Biochemist: The target is a DUF5666 domain-containing protein from Pseudomonadota.

Target sequence: MAASLAVLMAAPAGAHHSAAQFDFSTPVTLTGKVKRIRMANPHMRLVLEITDDKRGTRDVEFEGHSLNNFYRSGWRPDMIKVGDRIELRVAPRRDGEDGGYVTGVKTADGQEFGTGTTQRDAESGR

Starting binder sequence: MSLAERYERALARFAERRGDEPSRFALEMFRIQVEVAPEQAERLLEAVAELTGGDPDRAAVALYLYFRAYEQ

Structural biologist: All structures and effects discussed here are computed, and none is measured in an experiment.

Biochemist: What does the binder replacement E71Q do?

Structural biologist: It is predicted to weaken binding. E71, in the binder's terminal loop, forms a salt bridge with target R72 and a hydrogen bond to target N68. Glutamine loses both, though it touches R72 and reaches it through a backbone hydrogen bond. The missing negative charge probably matters, and the starting design remains the parent.

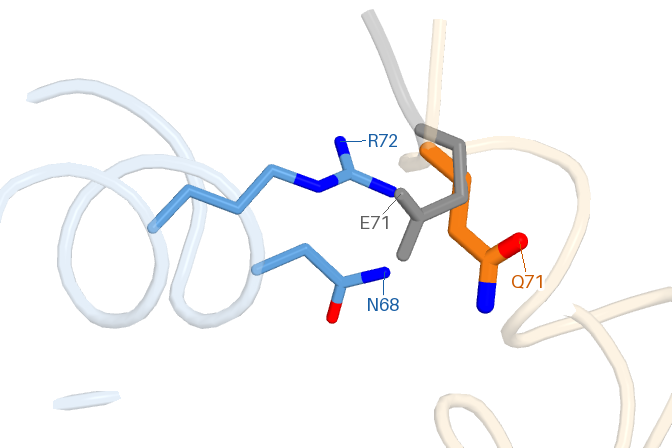
E71Q beside target N68 and R72, with the old side chain gray, the new one orange and target residues blue. Each close-up shows one of several predicted models, with close polar atoms joined by dashes; a bond that most other predictions lack is treated as absent in the text.

Biochemist: What about Y66G, in the binder's fourth helix?

Structural biologist: Binding is predicted to weaken sharply. The tyrosine lies against target M9 and N41, and glycine removes that side chain while making the helix more flexible. The mutant cannot be placed reliably on the target, so its contacts are unknown. Y66 stays.

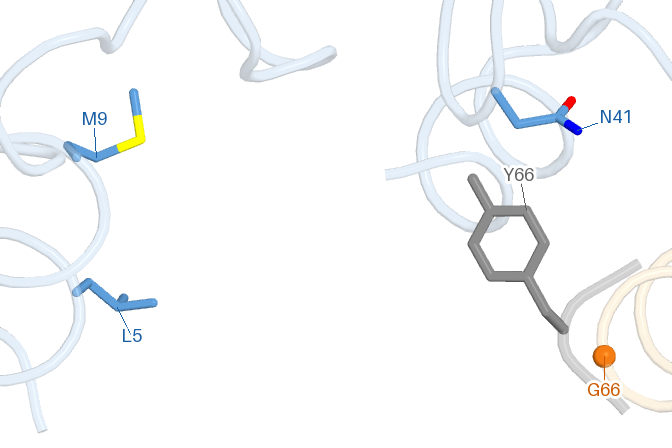
Y66G with target L5, M9 and N41.

Biochemist: And F25G together with A69V?

Structural biologist: The pair is predicted to weaken binding and is dropped. F25, in the binder's second helix, covers target N68, Y71 and R72, whereas glycine makes no lasting contact. The salt bridge from binder E21 to target R72 also goes. In the fourth helix, valine touches target M9 as alanine does. I suspect the lost ring, but this mutant cannot separate the replacements.

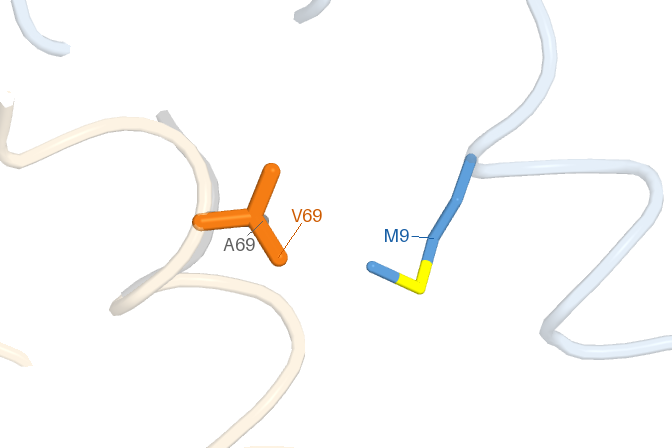
A69V next to target M9.

Biochemist: How does F67L fare?

Structural biologist: Weaker binding is predicted, so F67 stays. This fourth-helix residue hydrogen-bonds to target N68 through its backbone, and leucine does too. Elsewhere, binder M29 loses contact with target L67 while binder Q33 gains it. The phenylalanine may help position the binder's helices, an indirect role.

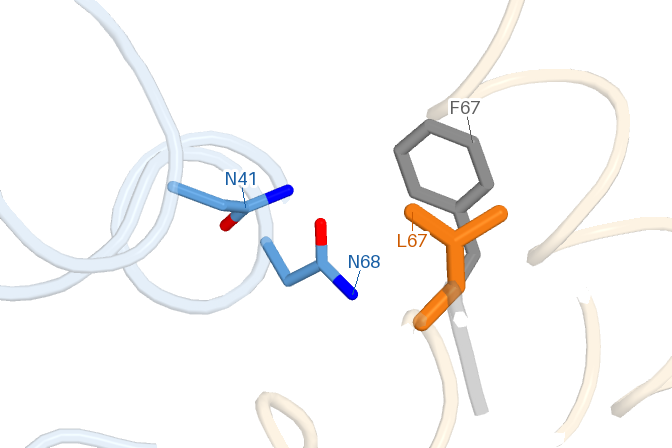
F67L with target N41 and N68.

Biochemist: What happens with E21Q?

Structural biologist: This replacement is predicted to weaken binding, and the parent is unchanged. E21, in the second helix, forms a salt bridge with target R72, while the similarly sized but neutral glutamine finds no stable partner. Binder M29 and V36 also slip off target L67 and M39, respectively. That arginine seems to favor acidic neighbors.

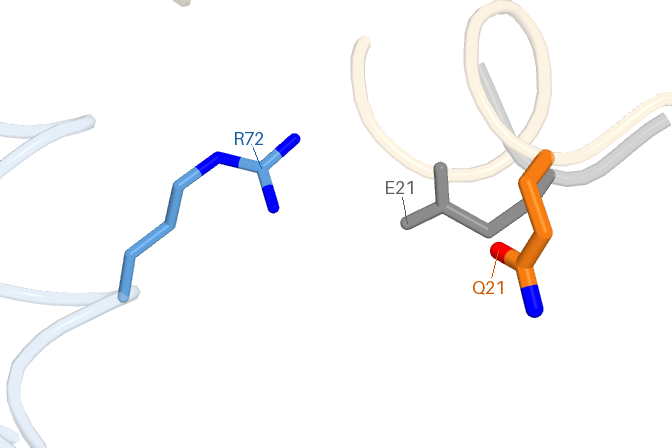
E21Q beside target R72.

Biochemist: And L51Y, in the binder's third helix?

Structural biologist: Predicted binding is essentially unchanged. Leucine rests against target S4 and L5, and tyrosine keeps only the L5 contact. There appears to be room for a ring but no benefit from it, so the parent keeps leucine.

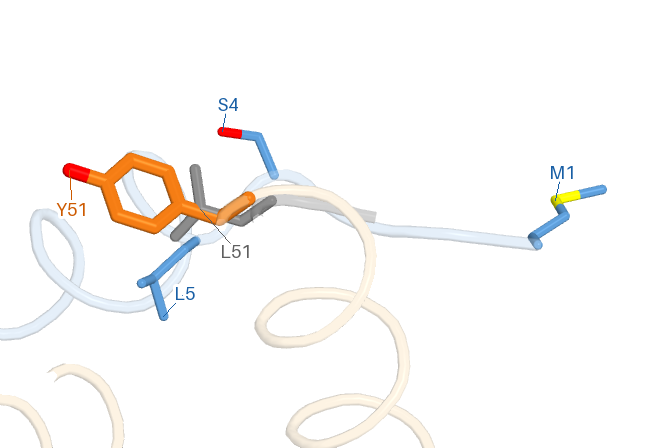
L51Y with target M1, S4 and L5.

Biochemist: What comes of combining E35R and E71D?

Structural biologist: Together they are predicted to strengthen binding, and this mutant becomes the parent. E35, in the second helix, only grazes target P77. Arginine lies against that proline and forms a salt bridge with target D78, putting a positive charge where a negative one might be repelled. Binder D71 gives up the hydrogen bond to target N68 but keeps the salt bridge with target R72. Neither replacement can be credited alone.

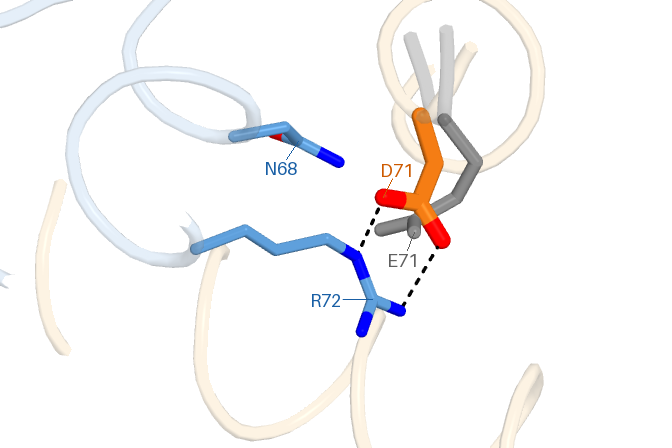
E71D with target N68 and R72.

Biochemist: What does M29D do to this parent?

Structural biologist: It is predicted to weaken binding severely and is discarded. M29 extends from the second helix to target L67, N68 and Y71. The mutant has no trustworthy bound arrangement, but a short, charged aspartate is plausibly a poor match for leucine and tyrosine surfaces, where it would shed water without finding a countercharge.

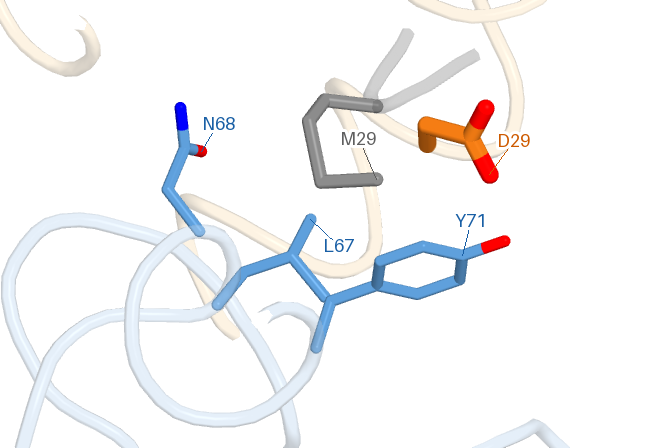
M29D laid onto the parent's pose, with target L67, N68 and Y71.

Biochemist: How about F25S with Y70Q?

Structural biologist: That combination is predicted to weaken binding, so neither is kept. Serine fails to hold phenylalanine's contacts with target N68, Y71 and R72, and binder E21 again loses its salt bridge. In the fourth helix, glutamine preserves tyrosine's contacts with target N41, P42 and N68 and the backbone hydrogen bond to S66, but no longer nestles against P12 or S66. Either loss of surface could be responsible.

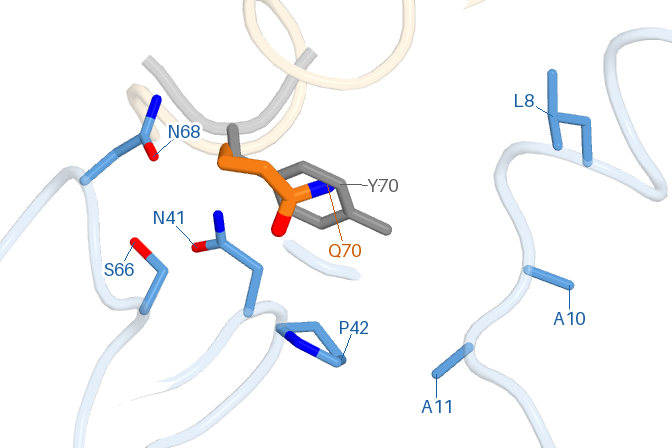
Y70Q among target residues including N41, P42, S66 and N68.

Biochemist: And F67L, now that the parent carries R35 and D71?

Structural biologist: Once more it is predicted to weaken binding and is left out. The backbone hydrogen bond to target N68 survives, and binder M29 again lets go of target L67. The repeated shift supports an indirect role for phenylalanine.

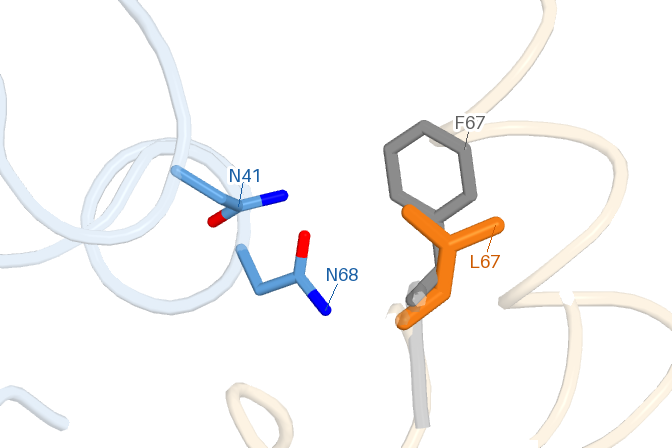
F67L alongside target N41 and N68.

Biochemist: What is the result of A69F?

Structural biologist: Stronger binding is predicted, and F69 joins the parent. Alanine only brushes target R126, whereas phenylalanine lies against both M9 and R126 and adds a backbone hydrogen bond to the latter. Binder Y70 also gains contact with R126, though binder Y66 loses target L8. Methionine and arginine both offer good surfaces for an aromatic ring, which may explain the gain.

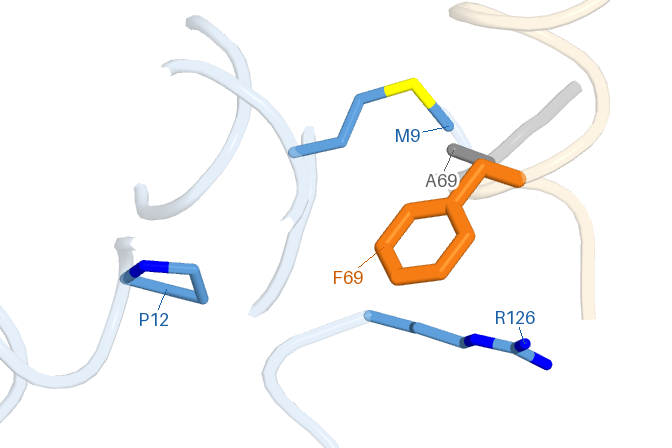
A69F with target M9, P12 and R126.

Biochemist: What about F67V?

Structural biologist: It is predicted to weaken binding greatly, so the parent stands. The backbone hydrogen bond to target N68 persists, but binder Q40, F69 and Y70 lose their contacts with target R38, R126 and N68, respectively. Valine is smaller than leucine and less comfortable in a helix, so it may disturb the binder's shape further.

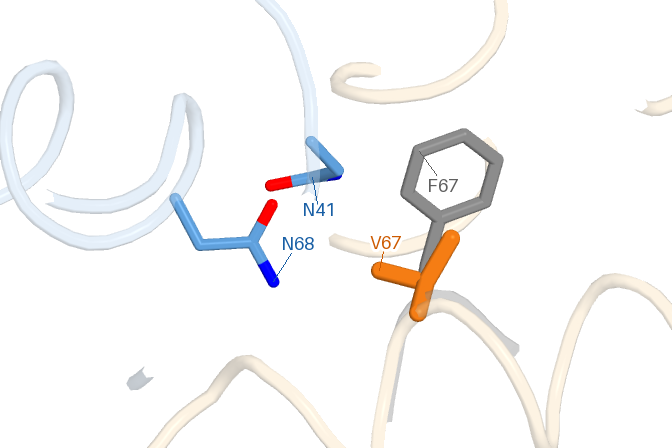
F67V with target N41 and N68.

Biochemist: How does F25M turn out?

Structural biologist: The replacement is predicted to strengthen binding and is carried forward. Methionine keeps phenylalanine's contacts with target Y71 and R72 and gives up N68. No new contact explains the gain. Perhaps a flexible nonpolar chain fits better than a rigid ring, while still offering the reach that glycine and serine lack.

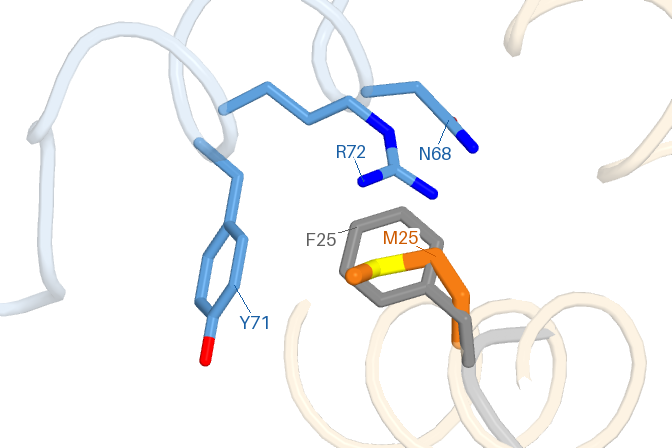
F25M with target N68, Y71 and R72.

Biochemist: And Y66L?

Structural biologist: A large loss of binding strength is predicted, and Y66 stays. In this parent the tyrosine spans target L5, L8, M9 and N41, but leucine touches only L8. Binder F69 also comes away from target M9 and R126. Being hydrophobic is apparently not enough here.

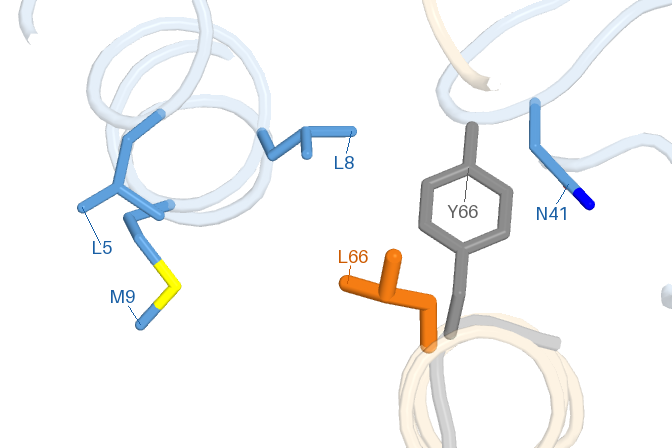
Y66L with target L5, L8, M9 and N41.

Biochemist: What does the reversal F69A show?

Structural biologist: It is predicted to weaken binding, so phenylalanine remains. The ring's contacts with target M9 and R126 shrink to a faint touch on M9. This agrees with A69F and suggests that a bulky side chain is needed to reach both.

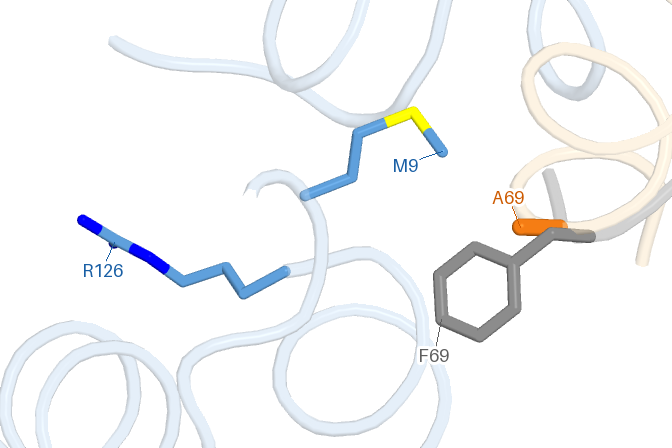
F69A with target M9 and R126.

Biochemist: And F69W?

Structural biologist: Binding is predicted to stay about the same. Tryptophan retains the contacts with target M9 and R126 and extends to P12, with no evident benefit. Either ring seems adequate, and the parent keeps F69.

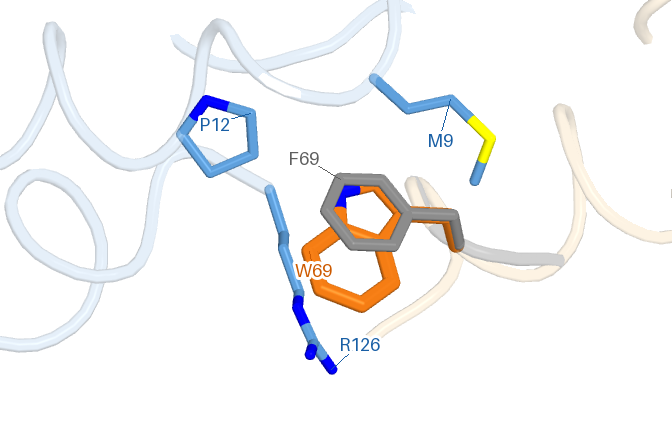
F69W with target M9, P12 and R126.

Biochemist: What happens with Y66F?

Structural biologist: It is predicted to weaken binding dramatically and is not adopted. Only a hydroxyl is removed, yet phenylalanine keeps just target N41 and loses L5, L8 and M9. Since glycine and leucine also fare badly, the whole tyrosine seems to matter. The parent shows no hydrogen bond from that hydroxyl to the target, so its role is unclear.

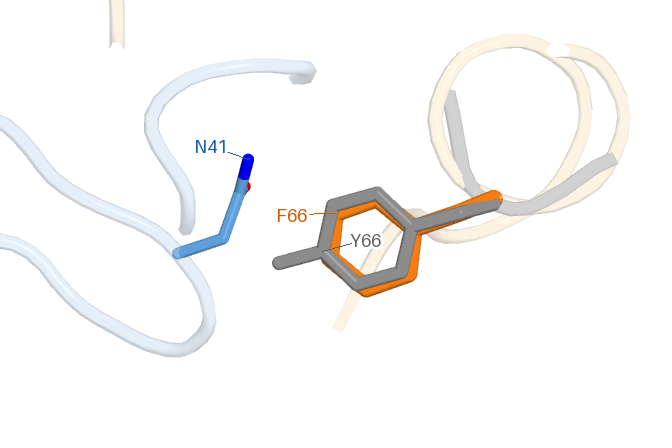
Y66F near target N41, with the parent laid onto the mutant's pose.

Biochemist: How about Y70D?

Structural biologist: The mutant is predicted to weaken binding and is set aside. In the parent, Y70 hydrogen-bonds to the backbone of target L8 and M9, makes a backbone hydrogen bond to S66, and touches N41, P42, S66, N68 and R126. Aspartate keeps only R126, forming a salt bridge with it, and binder E21 and M25 lose target R72. The new charge pairing apparently cannot replace such a broad footprint.

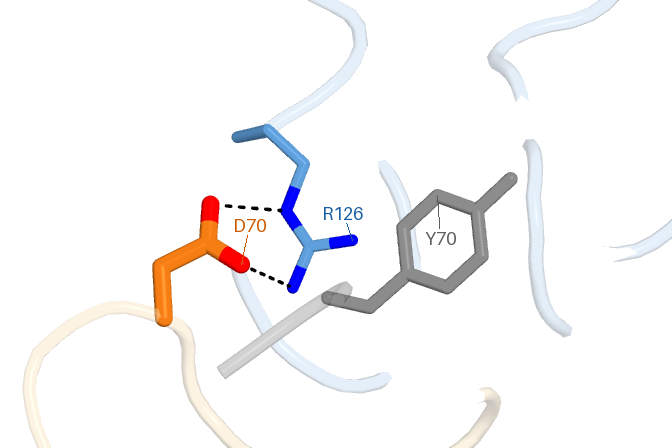
Y70D beside target R126, with the parent laid onto the mutant's pose.

Biochemist: Which design is best overall?

Structural biologist: The one carrying F25M, E35R, A69F and E71D, which is predicted to bind much more strongly than the start, with a confidently modelled interface.

Its sequence is: MSLAERYERALARFAERRGDEPSRMALEMFRIQVRVAPEQAERLLEAVAELTGGDPDRAAVALYLYFRFYDQ

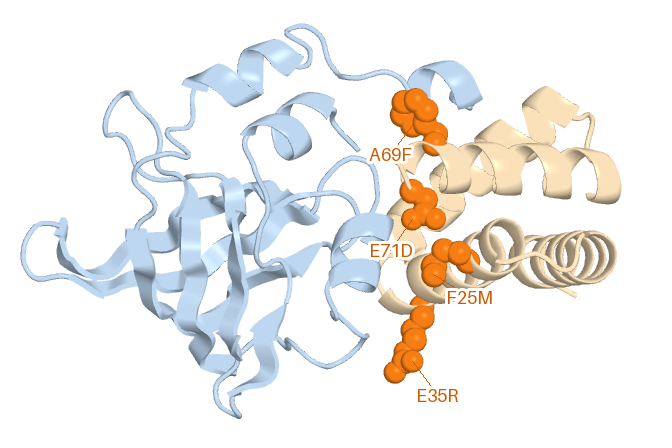
The final complex, with the target pale blue, the binder pale orange and the side chains that differ from the start as orange spheres.

Biochemist: So what does this target want from a binder?

Structural biologist: The predictions favor an interface carried mainly by the binder's second and fourth helices. On the second, they favor methionines at 25 and 29, covering the target surface around L67, Y71 and R72. Binder I32 and V36 continue that nonpolar face over target W75 and P77, though neither is tested by replacement.

On the fourth, they favor tyrosine at 66 against target L5, L8, M9 and N41, and tyrosine at 70, combining broad contact with hydrogen bonds. Position 69 suits phenylalanine or tryptophan against target M9 and R126. Phenylalanine is preferred at 67, probably for structural support.

Around these, the predictions favor acidic residues at binder 21 and 71, facing target R72. Arginine at 35 complements target D78, although its predicted benefit appears only together with D71. They disfavor neutralizing those acids, putting aspartate at 29 or 70, shrinking the rings at 67 or 69, and replacing Y66, even with phenylalanine.